Biochemist: The target is an ABM domain-containing protein from a Candidatus Dormibacteraeota bacterium: MGMPEFARLSTFDVAPDRTDDAVAFFNRTDLRDVAEAGGFRRGFWLLDRATGKGAELVIFESKTALDSAEGEEADARSHAAEAGVKLSAEQFYEVVAEGRPSGEPTPAR

The starting design is a 69-residue minibinder: SLEEVIREMLESLRAEAEKRGDKKLMAMVEQLQTLLENAIKNGQNKPMVLSSIYKQAEAAQKKVAAESQ

This is the structural model for those sequences.
């Protein structure tokens, strides 16, 4: 059993007329920058387009990896604001369980 | 306290952003200020949230200092 993964959950609001800008930012800039961080494992950018409420969940290989990566988020904060993403809260969690489909895909399908 | 250090850092960054007319830096400062106030009011796992905010403010200070060279 390896070291527990650690997550940052960031919540945000986007004005309803800015949701396309926010989604473009998530897919193009934010995803790329986070994926280059050491120890990054996976991330999910979630949005309710009707209300503009959303969340970013990023998961790192360890608490230490996540903590080390946090200084690199400053530029992302300014770029998020330009795309209409207004952060409301940030919280940290140990990942204690994850669901997957039964059986993983084989590489030779 | 770490809260007081962060407030002073953000105040300094805000002043610098205003001096330079740097809208990107100002937006970053405002985002961090919001996260700080939420951590104080409602923060779960507050030490790690404050550490994250501190590291982001520190990175911004270093970038501003490098740009002033």
């Amino acid at each position: 059993m390896g070291m527990p993964e650690f997550a940052r959950l960031s919540t945000f609001d986007v004005a309803p007329d800015r949701t396309d800008d926010a989604v473009a930012f998530f897919n193009r800039t934010d995803l790329r920058d986070v994926a280059e961080a050491g120890g990054f494992r996976r991330g999910f950018w979630l949005l309710d387009r009707a209300t503009g409420k959303g969340a970013e969940l990023v998961i790192f290989e360890s608490k230490t990896a996540l903590d080390s990566a946090e200084g690199e988020e400053a530029d992302a904060r300014s770029h998020a604001a330009e795309a209409g993403v207004k952060l409301s809260a940030e919280q940290f969690y140990e990942v204690v369980a994850e669901g997957r489909p039964s059986g993983e895909p084989t590489p030779a399908r | 306290s770490l809260e007081e250090v962060i407030r002073e850092m953000l105040e300094s960054l805000r002043a610098e952003a205003e001096k330079r007319g740097d809208k990107k830096l100002m937006a970053m400062v405002e985002q961090l200020q919001t996260l700080l106030e939420n951590a104080i009011k409602n923060g779960q796992n507050k030490p790690m949230v404050l550490s994250s905010i501190y590291k982001q403010a520190e990175a911004a200070q270093k970038k501003v200092a490098a740009e002033s060279q």

Where do they meet?

Structural biologist: The binder's second and third helices lie against the target's helical stretch from Lys63 to Glu82 and its strand from Lys86 to Phe92. All the structures and binding outcomes here come from computation, not measurement.

Biochemist: Might the first candidate, K24Y, be expected to bind more poorly?

Structural biologist: No, it should bind better. Lys24, on the binder's second helix, forms a salt bridge with target Glu82. Tyrosine hydrogen-bonds to that glutamate and also lies against target Ser78 and His79, while binder Lys23 takes over the salt bridge. The ring's broader coverage probably helps. This becomes the running best.

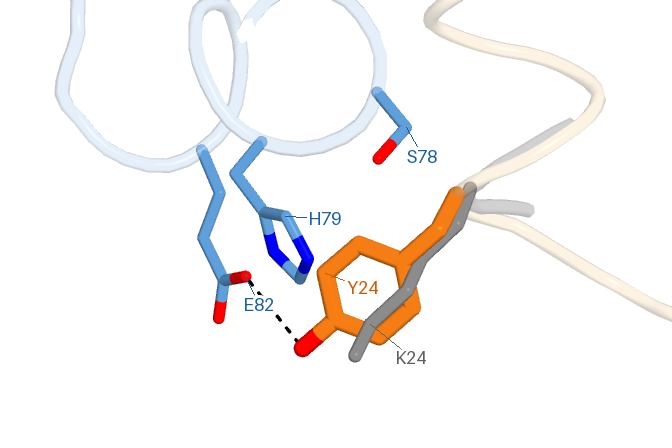
K24Y near target Ser78, His79 and Glu82, with the old side chain gray, the new one orange and target residues blue. The close-ups each come from a single predicted structure, whose polar contacts are dashed; the text counts only contacts that most of the models share.

Biochemist: Would M28L hurt the binder's grip?

Structural biologist: No, it is predicted to improve it. One turn further along, Met28 rests on target Arg77 and Ser78. Leucine keeps both and adds Ala74, perhaps because its branched shape fits this helix face more snugly. The running best now carries K24Y and M28L.

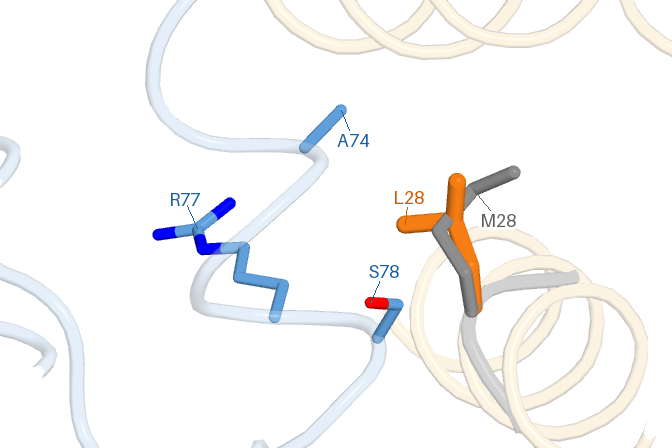
M28L beside target Ala74, Arg77 and Ser78.

Biochemist: Is L28N something I'd regret ordering?

Structural biologist: Probably; predicted binding gets far worse. Asparagine hydrogen-bonds to the target's Ser78 backbone but gives up Ala74 and Arg77. Binder Tyr24 also loses its packing, and Lys23 its salt bridge. One polar bond seems a poor substitute for leucine's nonpolar surface.

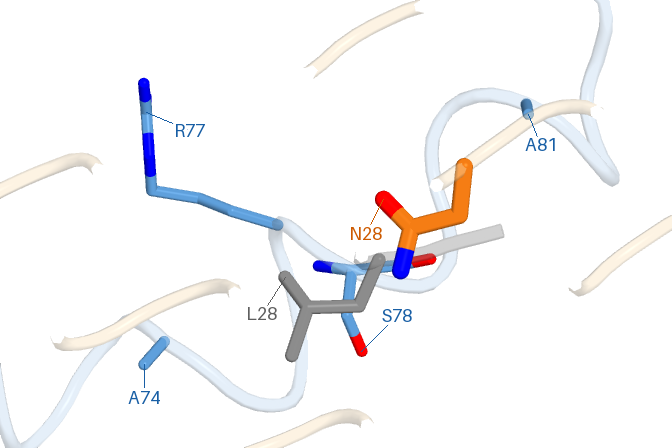
L28N with target Ala74, Arg77, Ser78 and Ala81.

Biochemist: Should E8S, Y24K and L28N together bind more poorly?

Structural biologist: Yes, much poorer binding is expected. Binder position 8 has no steady target contact either way. Lys24 pairs with target Glu82 without covering Ser78 or His79, and Asn28 only grazes Ser78. L28N alone could account for such a drop.

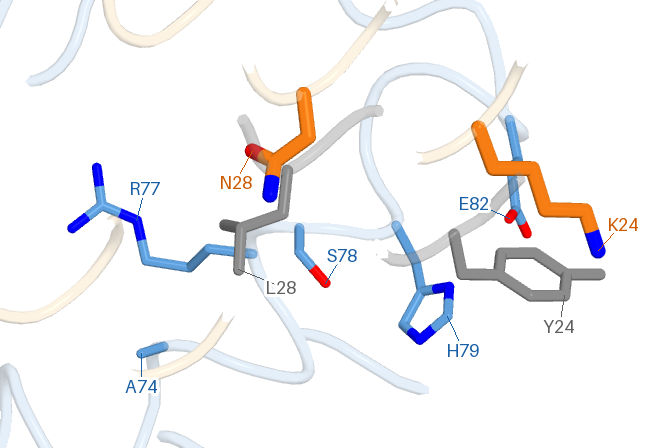
Y24K and L28N near target Ala74, Arg77, Ser78, His79 and Glu82.

Biochemist: Would combining L35M, V49G and K55R loosen the hold?

Structural biologist: Yes, greatly, in the prediction. Binder Met35 keeps leucine's contacts with target Leu87 and Glu90 but loses Ala89. On the third helix, Gly49 nearly abandons target Phe92, which valine packs against, and glycine also tends to destabilize helices. Arg55 keeps lysine's salt bridge to target Asp67 and adds Ser68. Lost packing is a plausible cause, but I can't single out one mutation.

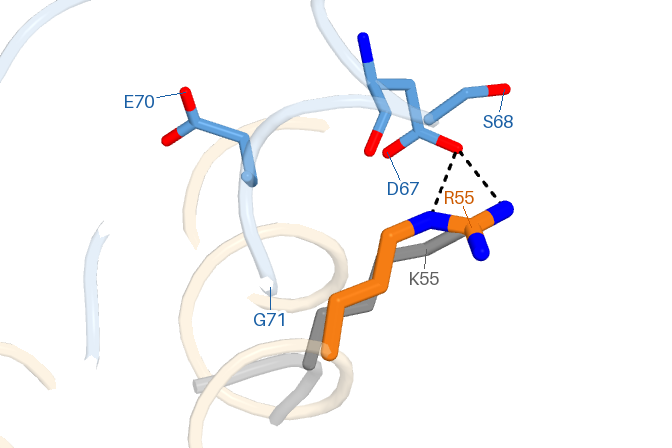
K55R beside target Asp67, Ser68, Glu70 and Gly71.

Biochemist: Would I regret ordering E8G, E11A and A27G together?

Structural biologist: Not really; predicted binding is about the same. Binder positions 8 and 11, on the first helix, have no steady target contacts, and position 27 only skims the target near Ser78 as alanine or glycine. Binder Lys55 loses its salt bridge to target Asp67 at no evident cost. The running best stays as it is.

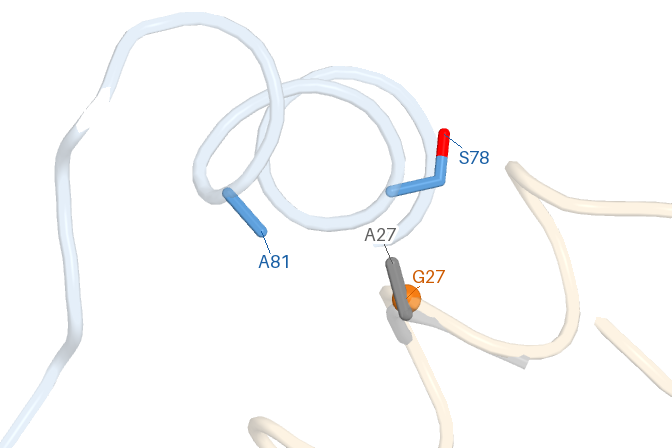
A27G near target Ser78 and Ala81.

Biochemist: Might E8G alone bind more poorly?

Structural biologist: No, binding should be similar. Neither glutamate nor glycine at binder position 8 engages the target, so there is little to gain or lose.

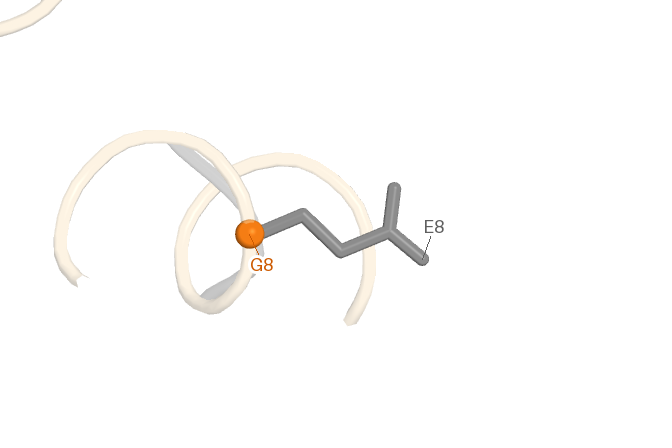
E8G, with no target residue close enough to be drawn.

Biochemist: Would Q44G hurt the grip?

Structural biologist: No, it is expected to hold steady. Gln44, in a binder loop, merely brushes target Gln91, and glycine gives up that marginal contact.

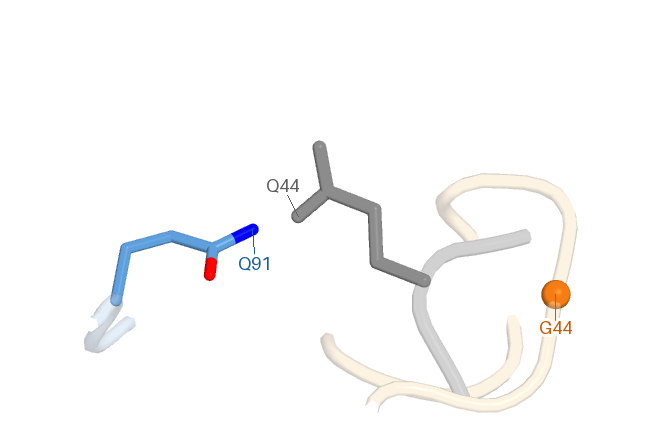
Q44G near target Gln91.

Biochemist: Is K19R an order I'd regret?

Structural biologist: Not really; computed binding is essentially unchanged. This first-helix position stays positive and makes no lasting target contact. Binder Thr34 slips off target Ser88, apparently harmlessly.

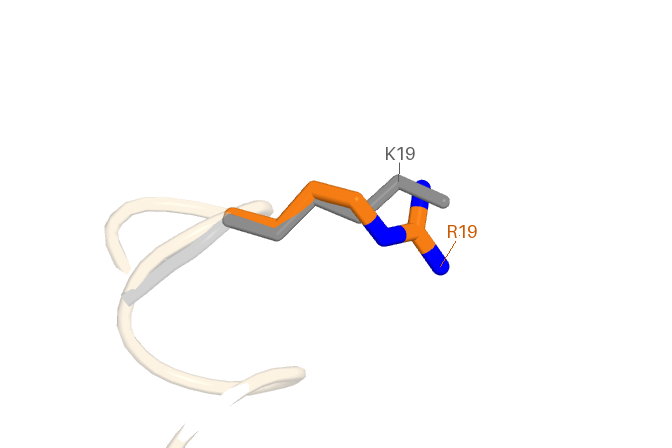
K19R, with no target residue near enough to show.

Biochemist: Should I expect poorer binding from K23R, Y24G and A27V together?

Structural biologist: Yes, far poorer binding is predicted. Binder Arg23 doesn't keep lysine's salt bridge to target Glu82, Gly24 has no ring to cover Ser78 and His79, and Val27 hardly reaches Ala81. Binder Gln31 also loses hold of target Leu87. I suspect the missing ring, though this candidate doesn't isolate it.

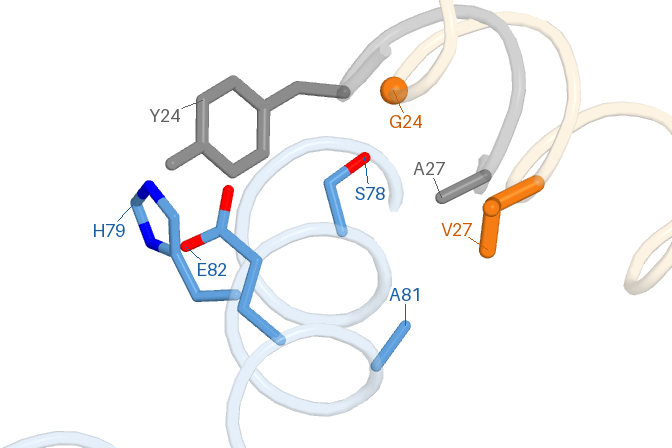
Y24G and A27V near target Ser78, His79, Ala81 and Glu82.

Biochemist: Would K46L weaken the hold?

Structural biologist: No, modelled binding stays about level. Neither side chain at this binder loop position touches the target steadily, so leucine seems to find nothing to pack against there.

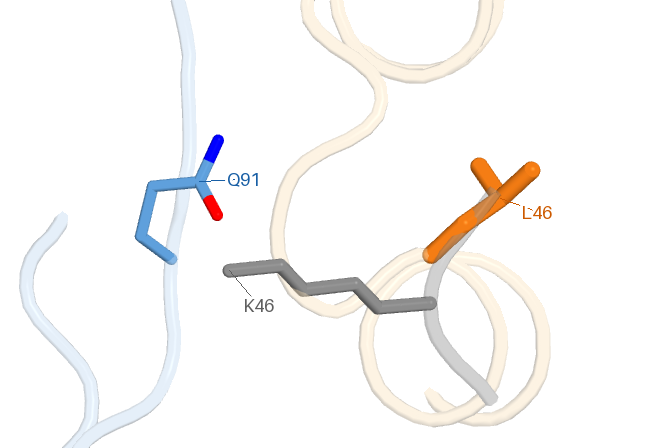
K46L with target Gln91.

Biochemist: Would I regret a candidate with T34S, L35M and K55D?

Structural biologist: Probably; it is predicted to be far worse. In the running best, Thr34 rests on target Ser88, Leu35 on Leu87, Ala89 and Glu90, and Lys55 on Asp67 and Glu70. The candidate has no reliable placement on the target, so I can't describe new contacts. Aspartate might be repelled by those last two acids, but the blame can't be apportioned.

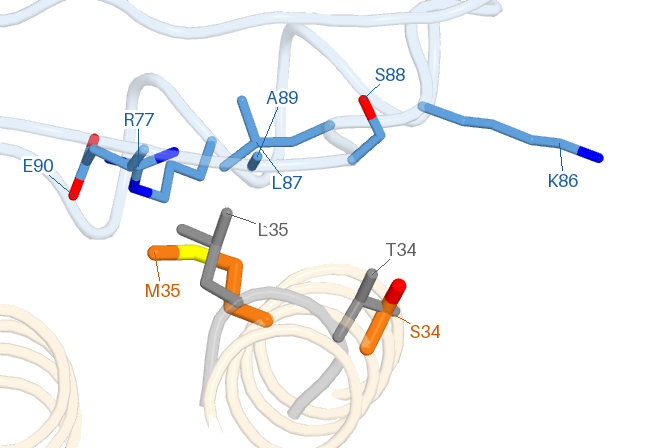
L35M and T34S with target Arg77 and the strand from Lys86 to Glu90.

Biochemist: Might N38L bind more poorly?

Structural biologist: Yes, much poorer binding is expected. Asn38, on the binder's second helix, packs against target Ala89, whereas leucine makes only glancing contact with Ser88 and Ala89. Binder Gln31 also loses its hydrogen bond to the target's Leu87 backbone. A strand's exposed backbone may suit a small polar amide better than a bulkier nonpolar group.

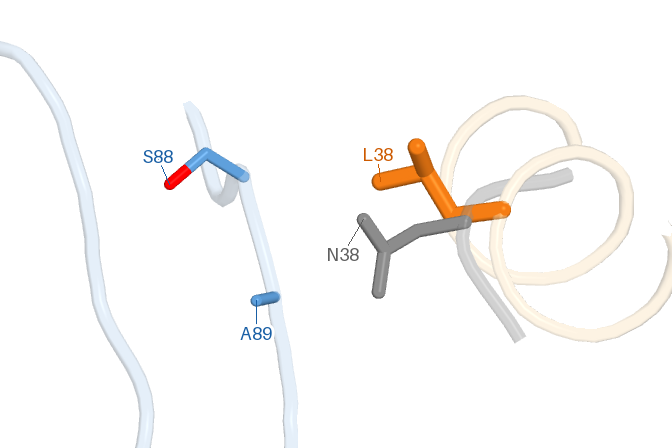
N38L beside target Ser88 and Ala89.

Biochemist: Would Y24F hurt the grip?

Structural biologist: No, predicted binding holds steady. Phenylalanine loses tyrosine's hydrogen bond to target Glu82 but still covers Ser78, His79 and Glu82. That suggests the ring matters more than the hydroxyl. The running best keeps tyrosine.

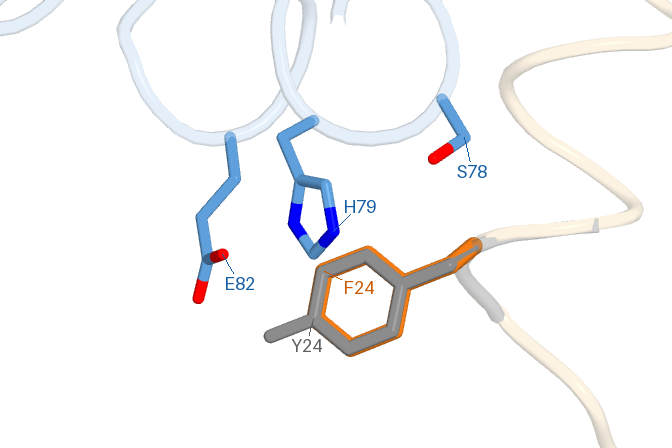
Y24F with target Ser78, His79 and Glu82.

Biochemist: Is L28H worth ordering, binding-wise?

Structural biologist: Probably not; computed binding is far worse. Histidine keeps only target Ser78, losing Ala74 and Arg77, and binder Lys23 and Tyr24 lose contacts just as they do with asparagine. Both polar replacements fare badly where methionine serves and leucine does better, so this spot appears to favor an aliphatic side chain.

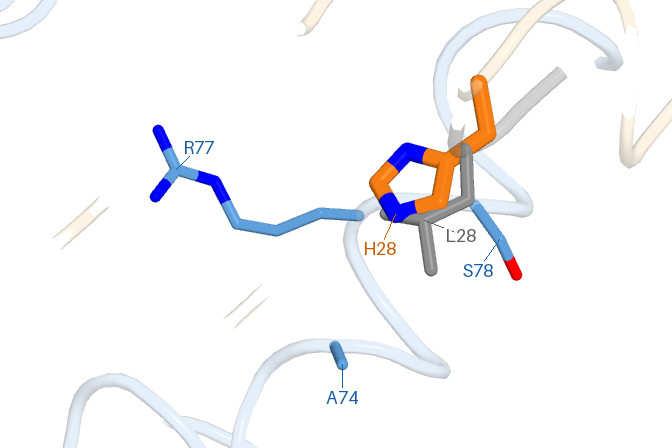
L28H beside target Ala74, Arg77 and Ser78.

Biochemist: Might K55E be expected to bind more poorly?

Structural biologist: Yes, it should bind far more poorly. Binder Lys55 lies against target Asp67 and Glu70, forming a salt bridge with Asp67. Glutamate scarcely reaches Glu70 and Gly71, and binder Ser51 loses its hydrogen bond to Asp67. Since an earlier candidate sheds the salt bridge harmlessly, charge repulsion and lost packing are likelier causes.

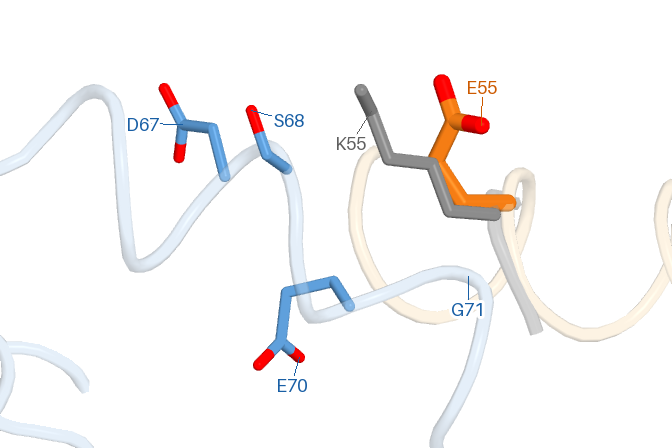
K55E near target Asp67, Ser68, Glu70 and Gly71.

Biochemist: Would I6V, A27G and Q61M together hurt the grip?

Structural biologist: No, they are predicted to improve it. Binder positions 6 and 61 have no steady target contacts before or after, and position 27 remains marginal. Elsewhere, binder Asn38 trades packing on target Ala89 for a hydrogen bond to the Ser88 backbone, and binder Gln44 settles against target Gln91. The contacts don't clearly explain the gain or credit any one mutation. All three join the running best.

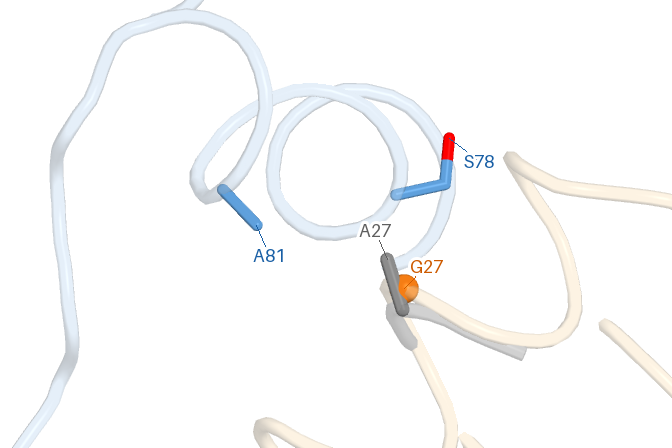
A27G with target Ser78 and Ala81.

Biochemist: Would I regret ordering Y24K, L28N and V49A together?

Structural biologist: Probably; predicted binding falls sharply. Binder Lys24 forms a salt bridge with target Glu82 but leaves Ser78 and His79, and Asn28 retains only Ser78. Ala49 still touches target Phe92. The loss fits the earlier results at positions 24 and 28, so it says little about alanine.

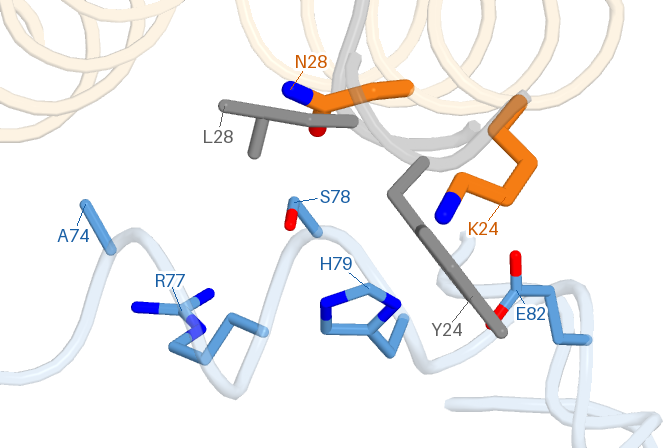
Y24K and L28N with target Ala74, Arg77, Ser78, His79 and Glu82.

Biochemist: Which design is best overall?

Structural biologist: The one carrying I6V, K24Y, A27G, M28L and Q61M. It is predicted to bind far better than the start, with a confidently modelled interface: SLEEVVREMLESLRAEAEKRGDKYLMGLVEQLQTLLENAIKNGQNKPMVLSSIYKQAEAAMKKVAAESQ

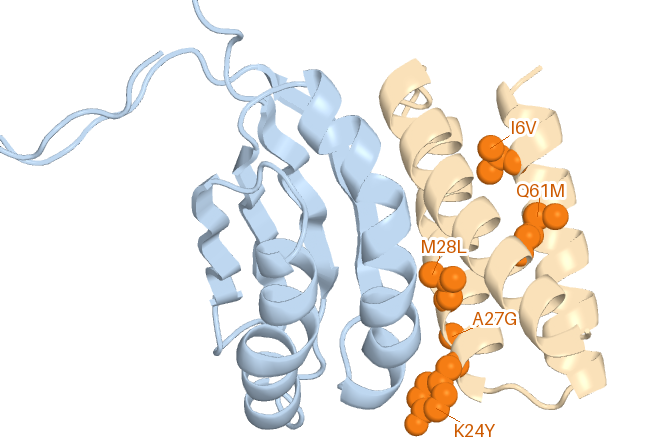
The final complex, with the target pale blue, the binder pale orange and side chains that differ from the start as orange spheres.

Biochemist: So what does this target want from a binder?

Structural biologist: The predictions favor an aromatic ring at binder position 24, over target Ser78, His79 and Glu82, and leucine at 28, against Ala74, Arg77 and Ser78. They favor asparagine over leucine at 38, beside the target's strand, and lysine over glutamate at 55, facing Asp67 and Glu70.

The modelled interface also relies on binder Gln31 bonding to the target's Val85 and Leu87 backbone, Leu35 covering the strand, Met48 and Val49 packing on Phe92, Ser52 bonding to Glu70 and Glu90, and Gln56 to Arg77, though none of these is varied alone. Binder positions 8, 19, 44 and 46 tolerate the changes tried. The predictions argue against polar side chains at 28, leucine at 38 and negative charge at 55 and, less certainly, against glycine at 24 or 49.